Interviewer: A lone tyrosine stands out among the helical residues of this site. It belongs to the NIF system FeS cluster assembly NifU C-terminal domain-containing protein from the Parcubacteria group.

The target sequence: MSSAIESALQEIRPYIAQHLGDIEFVKFEGGTVYVRMLGTCTHCPLSQLTLKAGVEALLKERVEGVENVEAI

The starting binder, a nanobody: QVQLVETGGGLVQPGGSLRLSCAASGFTDGILLMGWARQVPGKGLEWVSYIYSNGGIYYQDSVKGRFTISRDNAKSTVYLQMNSLKPEDTAVYYCATLRIDYEKRSLDDSWGQGTQVTVSS

Computed backbone of the complex, before any changes:
Amino acid sequence: MSSAIESALQEIRPYIAQHLGDIEFVKFEGGTVYVRMLGTCTHCPLSQLTLKAGVEALLKERVEGVENVEAI
Amino acid sequence: QVQLVETGGGLVQPGGSLRLSCAASGFTDGILLMGWARQVPGKGLEWVSYIYSNGGIYYQDSVKGRFTISRDNAKSTVYLQMNSLKPEDTAVYYCATLRIDYEKRSLDDSWGQGTQVTVSS
């Protein structure tokens, strides 16, 4: 599971880089992928909200069993 | 660019119901999800509910069982049925969509103008 999630994150990084810089996999529990956003766009709350849901949508397309993504 | 127009907000007593509508127009290719976020007074934006392009649905915990999101067959309009409204649901509700642009390798968001929902006796 975790290697599939990390591979999927590697694939989607180009789409999120302009908003966040990078994203790090932390853990997978109960259908939820926990990530740490390593970008510096702390002045873009709308974009951060959108990127959380967008990363979620992109991971769900690529990895079976993913239900949610949460940023920590 | 997707353009989004919300309708259906208003003033309602606690326990009441409202139905929000959001109509999308413009370039809709590559939409990953459509849904609703709200701006609670004095707080930031939070996702309320959204529908993935494949039909999967998200609800935030505080609205599960009270709010229902739906989409028409043409998939250009989404609705949020809000039942058993509470004062803490008072917010500006924004329709939003995320679209992937494979050519530019970007994730594009689009937001409506917002509609006020006020729950007060």

Designer: Every structure and outcome here comes from computation, with nothing measured at the bench. Numbering runs sequentially along each chain, without an antibody scheme, and all mutations are in the binder.

Interviewer: Leu32 rests on target Ala57 and Leu58, and Arg105 on target Pro14 and Tyr15. How would binding shift with arginine in place of Leu32 and lysine in place of Arg105?

Designer: It would probably strengthen greatly, so this variant becomes the running best. Arg32 forms a salt bridge with target Glu61, while Lys105 keeps the old contacts. Binder Tyr50 and Tyr102 gain hydrogen bonds to target Lys52 and Glu61 respectively, though Tyr102 leaves Tyr15. The charge pair is a plausible cause, but neither mutation appears alone.

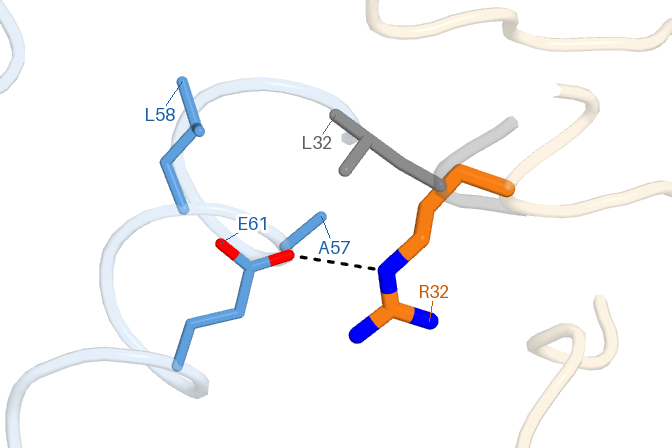
Arginine in place of Leu32 near target Ala57, Leu58 and Glu61, with the old side chain gray, the new orange and target residues blue. These views use one predicted model apiece and draw its polar contacts as dashes; the text goes by what most predictions agree on, which may be fewer bonds.

Interviewer: Tyr50 hydrogen-bonds to target Lys52 and Glu56 and touches Ala53. What is the expected outcome of glutamate in place of Tyr50?

Designer: Probably much diminished binding. No reliable complex emerges. Glutamate removes the ring and may be repelled by target Glu56.

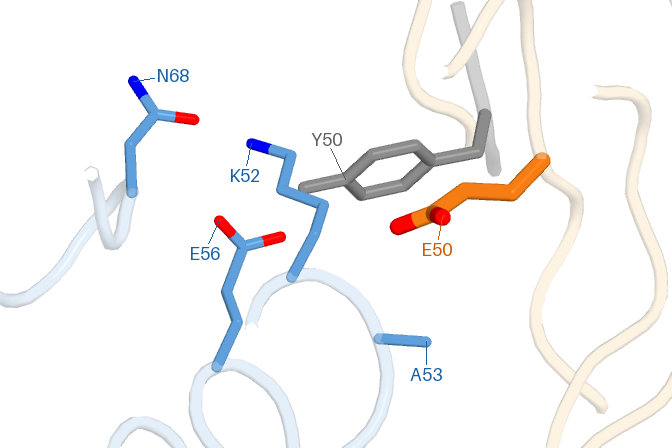
Glutamate in place of Tyr50, near target Lys52, Ala53 and Glu56.

Interviewer: Tyr58 touches target Asn68, Leu98 touches target Ala53, and Asp109 hydrogen-bonds to target Thr50. Before I order serine in place of Tyr58, asparagine in place of Leu98 and glutamine in place of Asp109, do they hurt binding?

Designer: Yes, predicted binding suffers badly, and the binder has no convincing placement. Lost nonpolar contact may matter, but the three effects can't be separated.

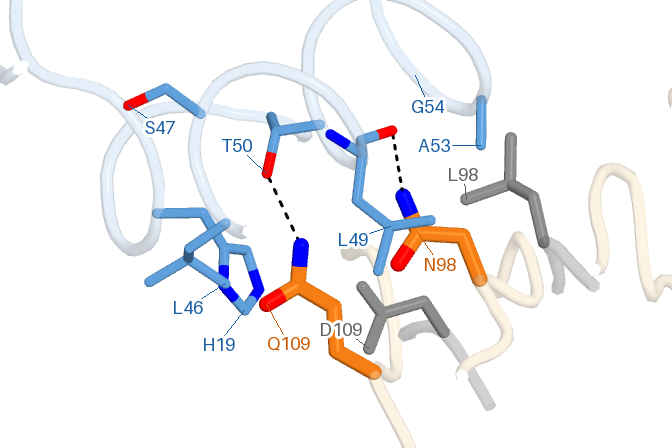
Glutamine in place of Asp109 and asparagine in place of Leu98, near target Thr50 and Ala53.

Interviewer: Ile100 lies against target Tyr15 and Leu58, while Tyr102 and Asp109 hydrogen-bond to target Glu61 and Thr50. What would you anticipate from proline in place of Ile100, glutamate in place of Tyr102 and phenylalanine in place of Asp109?

Designer: A steep predicted decline, with no trustworthy contacts to read. Proline might distort CDR3, the third binding loop, and glutamate might repel target Glu61.

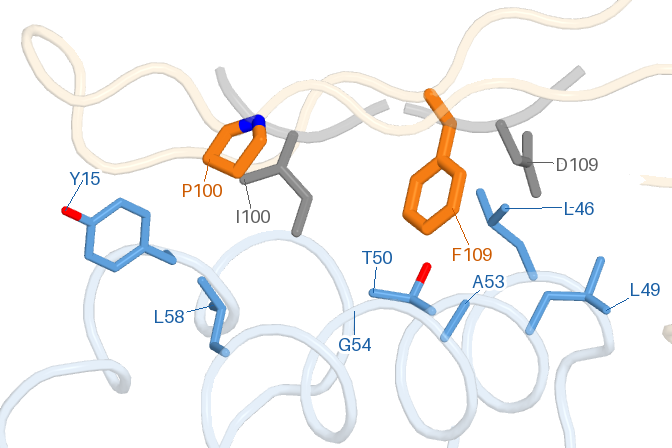
Phenylalanine in place of Asp109 and proline in place of Ile100, near target Tyr15, Thr50 and Leu58.

Interviewer: Leu33 grazes target Ala53, which binder Leu98 presses against. Tyr52 hydrogen-bonds to target Glu56 and touches Ala57 and Lys60. How would binding shift with phenylalanine in place of Leu33, glutamate in place of Tyr52 and serine in place of Leu98?

Designer: It would likely weaken sharply, leaving the binding arrangement uncertain. Disturbed packing around target Ala53 or an acid beside target Glu56 could be responsible.

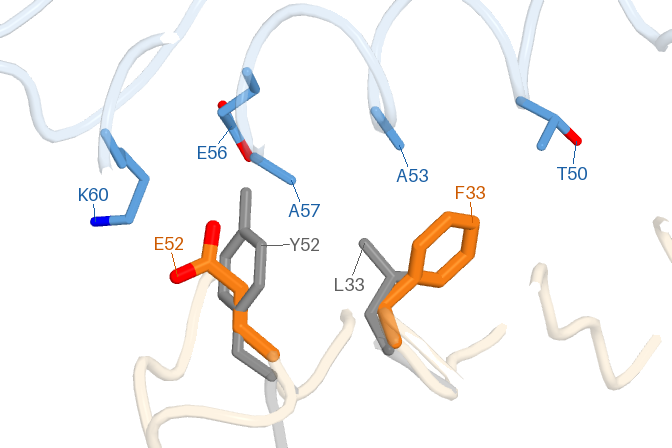
Glutamate in place of Tyr52 and phenylalanine in place of Leu33, laid onto the earlier design's pose near target Ala53 and Glu56.

Interviewer: What is the expected outcome of serine in place of Leu98 alone, at that contact with target Ala53?

Designer: Probably much weaker binding, again without a dependable complex. This mutation is damaging by itself, which suggests that a small polar side chain cannot cover the nonpolar patch as leucine does.

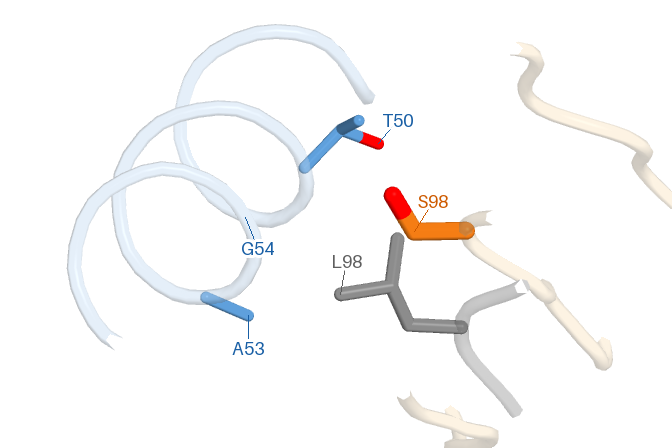
Serine in place of Leu98, near target Thr50, Ala53 and Gly54.

Interviewer: Arg32 pairs with target Glu61, and Tyr50 bonds to target Lys52 and Glu56. Would aspartate in place of Arg32 and serine in place of Tyr50 hurt binding?

Designer: Yes, heavily, according to the prediction, which finds no clear way to dock. Aspartate would face a like charge, and serine is probably too short to reach the tyrosine's partners.

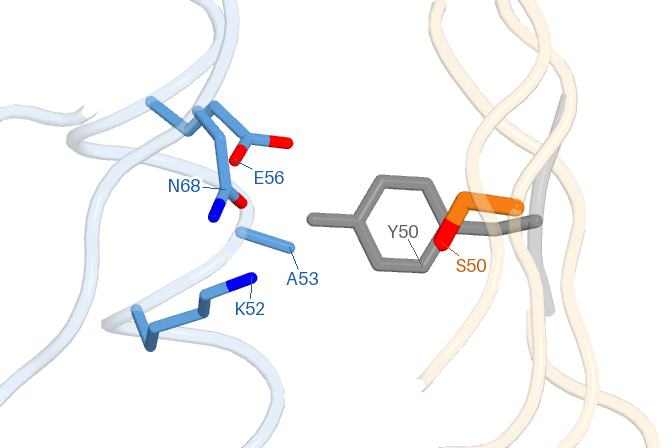
Serine in place of Tyr50, laid onto the earlier design's pose near target Lys52 and Glu56.

Interviewer: Tyr102 leans on target Glu61 and hydrogen-bonds to it. If you tried isoleucine in place of Tyr102, what would you anticipate?

Designer: A large decline in modelled binding. Isoleucine only brushes target Tyr15, presumably lacking the reach and hydroxyl group to engage Glu61.

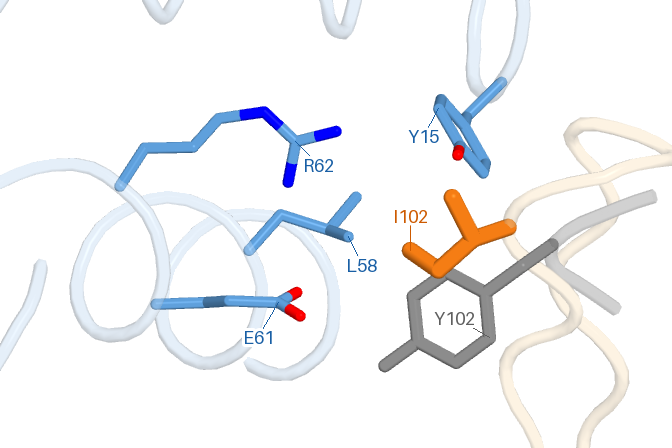
Isoleucine in place of Tyr102, near target Tyr15, Leu58 and Glu61.

Interviewer: Arg32 and Tyr102 both hold target Glu61, and Asp109 holds target Thr50. How would binding shift with leucine in place of Arg32, glutamate in place of Tyr102 and phenylalanine in place of Asp109?

Designer: It would likely weaken a great deal. The complex is too uncertain to interpret, though removing both partners of target Glu61 is a reasonable suspect.

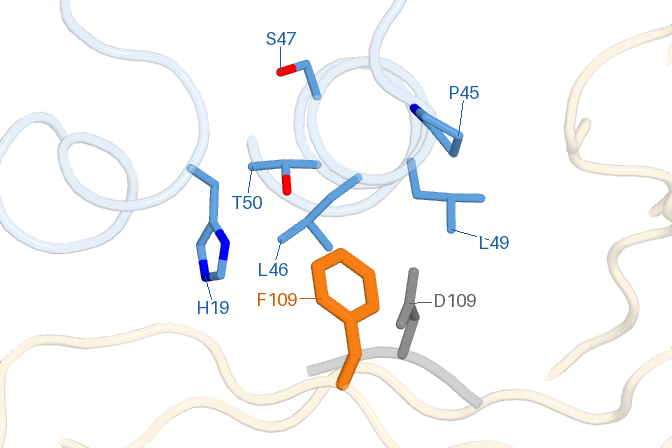
Phenylalanine in place of Asp109, near target Leu46, Leu49 and Thr50.

Interviewer: Tyr52 meets target Glu56, Ala57 and Lys60, Tyr58 meets target Asn68, and Leu98 meets target Ala53. What do you expect from tryptophan in place of Tyr52, glutamate in place of Tyr58 and phenylalanine in place of Leu98?

Designer: Probably greatly diminished binding. Phe98 spreads over target Leu49, Thr50 and Ala53, but Trp52 lacks the bond to target Glu56, and Glu58 finds no lasting partner. Binder Trp47 and Tyr50 lose hydrogen bonds to the target's Leu49 backbone and Lys52. The bigger rings may push their neighbours out of position.

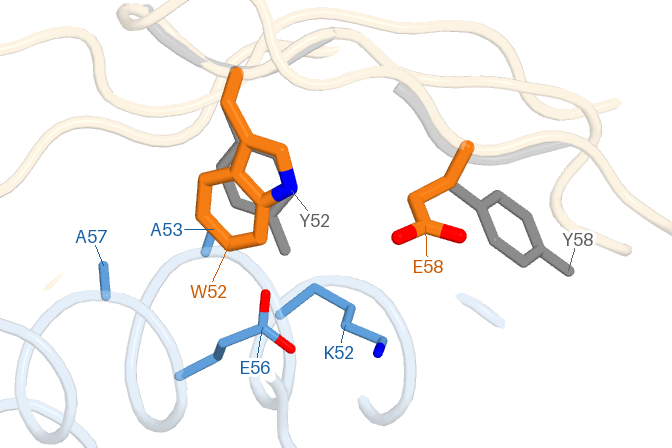
Tryptophan in place of Tyr52 and glutamate in place of Tyr58 near target Lys52 and Glu56, with the old binder laid onto the new pose.

Interviewer: Arg32 has its salt bridge to target Glu61, and Asp109 its bond to target Thr50. Before I order tyrosine in place of Arg32 and serine in place of Asp109, do they hurt?

Designer: No, they're predicted to be essentially neutral, and the running best stays as it is. Tyr32 touches target Ala57 and hydrogen-bonds to Glu61, while Ser109 keeps the bond to target Thr50. Each seems to take over its predecessor's job.

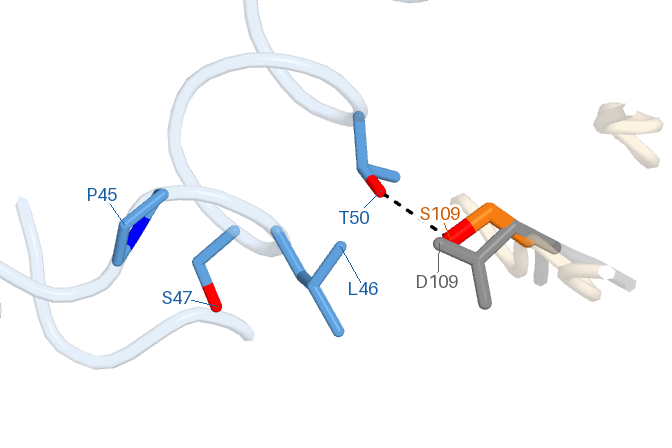
Serine in place of Asp109, near target Leu46 and Thr50.

Interviewer: Tyr58 contacts target Asn68, Ile100 contacts target Tyr15 and Leu58, and Tyr102 bonds to target Glu61. What would you anticipate from phenylalanine in place of Tyr58, leucine in place of Ile100 and phenylalanine in place of Tyr102?

Designer: A large predicted decline, with no credible docking. The mutations look conservative, but they remove two hydroxyls, including the one suited to target Glu61, and reshape a packing side chain.

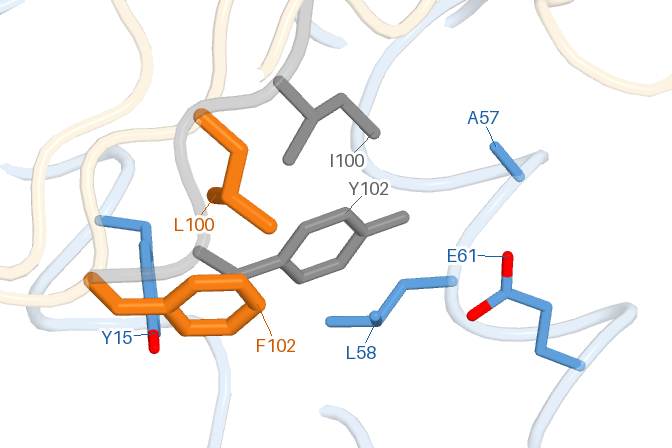
Leucine in place of Ile100 and phenylalanine in place of Tyr102, near target Tyr15, Leu58 and Glu61.

Interviewer: How would binding shift with just leucine in place of Ile100, against target Tyr15 and Leu58?

Designer: It would likely weaken severely, and the binder again can't be placed reliably. These residues are isomers, so shape probably matters here, perhaps through isoleucine's branch close to the backbone. The preceding variant therefore says little about its hydroxyls.

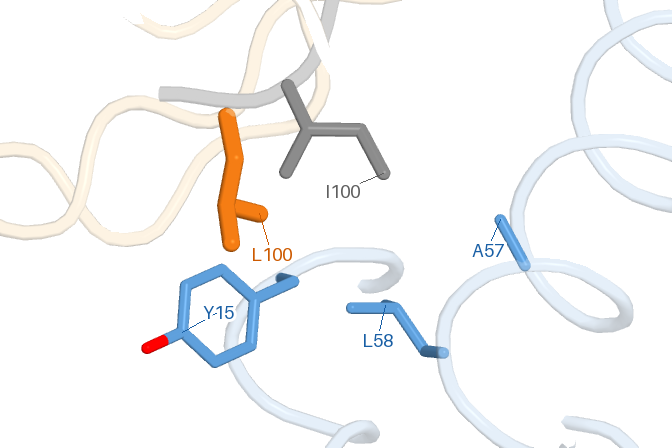
Leucine in place of Ile100, near target Tyr15, Ala57 and Leu58.

Interviewer: Leu107 touches target Tyr15, Leu46 and Gly54. What is the expected outcome of phenylalanine in place of Leu107?

Designer: Probably improved binding, and the mutation joins the running best. The ring contacts target Tyr15, Thr50, Leu51, Gly54 and Leu58, and binder Lys104 gains a backbone hydrogen bond to target Gln18. Glycine has no side chain, so it likely leaves a hollow that the ring fills better.

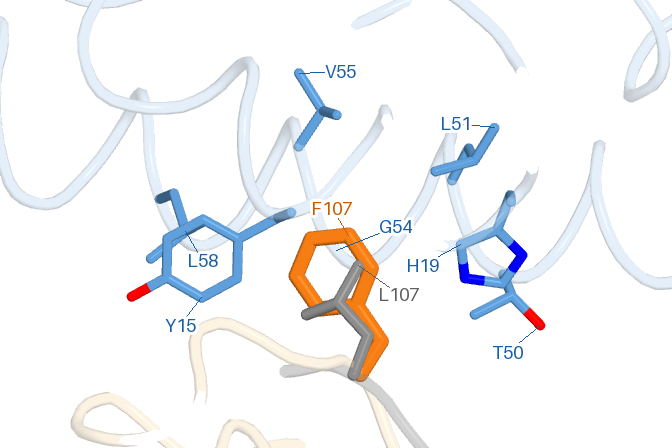
Phenylalanine in place of Leu107, near target Tyr15, Leu51, Gly54 and Leu58.

Interviewer: Given that backbone bond to target Gln18, does glutamate in place of Lys104 hurt binding?

Designer: Yes, computed binding suffers greatly. Glu104 hardly reaches target Gln18, and binder Arg32 loses a contact with target Ala57. A backbone bond needs no particular side chain, so the reversed charge may act by shifting the loop.

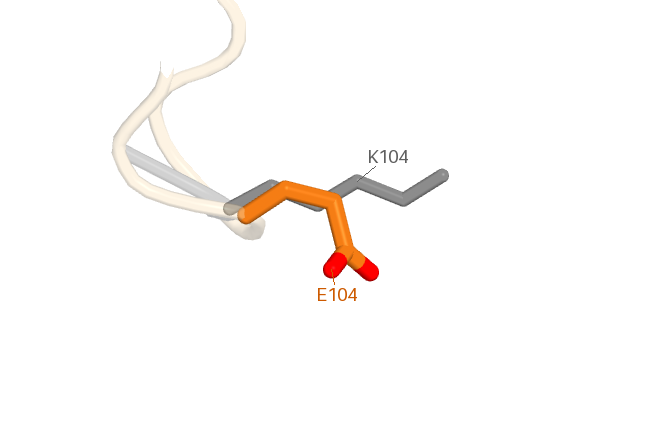
Glutamate in place of Lys104, with no target residue close enough to draw.

Interviewer: Tyr52 bonds to target Glu56 and touches Ala57 and Lys60, binder Asn54 has no regular partner, and Asp109 bonds to target Thr50. What would you anticipate from histidine in place of Tyr52, aspartate in place of Asn54 and methionine in place of Asp109?

Designer: A predicted improvement, so all three enter the running best. His52 preserves the tyrosine's contacts, Asp54 makes a salt bridge with target Lys60, and Met109 rests on target Thr50 without a hydrogen bond. The added charge pair may help, though no variant isolates it.

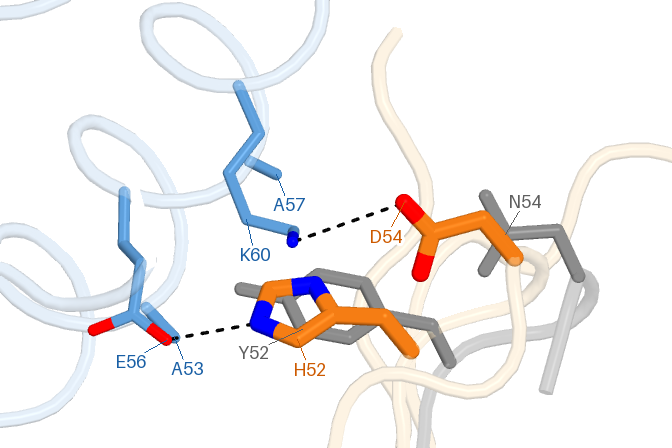
Histidine in place of Tyr52 and aspartate in place of Asn54, near target Glu56, Ala57 and Lys60.

Interviewer: Tyr58 now lies against target Lys52, and Asp101 skims target Tyr15. How would binding shift with tryptophan in place of Tyr58 and tyrosine in place of Asp101?

Designer: It would likely weaken, so neither is kept. Trp58 retains target Lys52, reaches Asn68 and hydrogen-bonds to Glu70, while binder Tyr101 remains marginal. Binder Arg32 and Phe107 lose packing against target Glu61 and Val55 respectively, which may outweigh the gains at the edge.

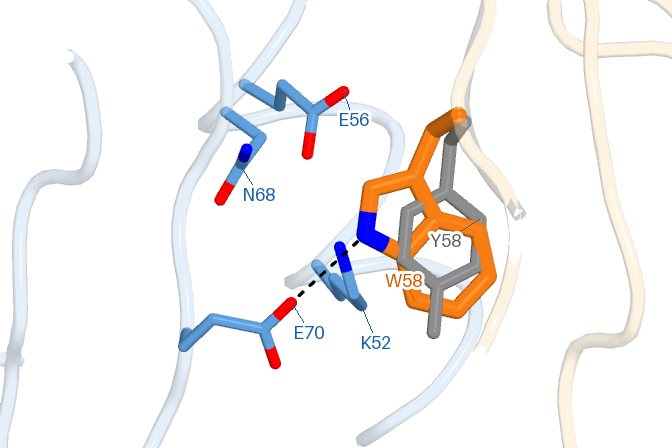
Tryptophan in place of Tyr58, near target Lys52, Asn68 and Glu70.

Interviewer: Which design is best overall?

Designer: The one carrying Arg32, His52, Asp54, Lys105, Phe107 and Met109. It has a confidently modelled interface and is predicted to bind far better than the start.

Its sequence: QVQLVETGGGLVQPGGSLRLSCAASGFTDGIRLMGWARQVPGKGLEWVSYIHSDGGIYYQDSVKGRFTISRDNAKSTVYLQMNSLKPEDTAVYYCATLRIDYEKKSFDMSWGQGTQVTVSS

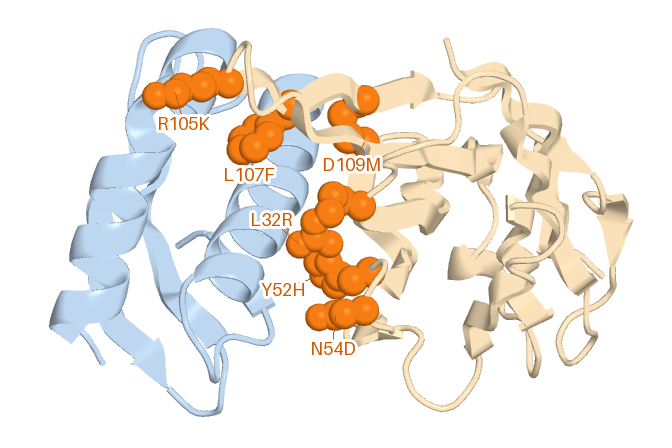
The whole final complex, target pale blue and binder pale orange, with side chains that differ from the start as orange spheres.

Interviewer: What does this target want from a binder?

Designer: The predictions favor a closely fitted nonpolar centre: leucine at binder position 98 over target Ala53, isoleucine at 100 against target Tyr15 and Leu58, and phenylalanine at 107 over target Gly54. The binder's unvaried framework residues Leu45, Trp47 and Trp111 cover target Leu46 and Leu49.

Around that centre, they favor partners for the target's charges. Binder Arg32 and Tyr102 serve target Glu61, binder Tyr50 and His52 serve target Glu56, and binder Asp54 meets target Lys60. There seems to be some latitude, since tyrosine at 32 or 52 and aspartate, serine or methionine at 109 all appear in designs that fare well.

They disfavor acids at binder positions 50 and 104, serine at 98, isoleucine at 102, and even leucine at 100, where the exact shape appears to count.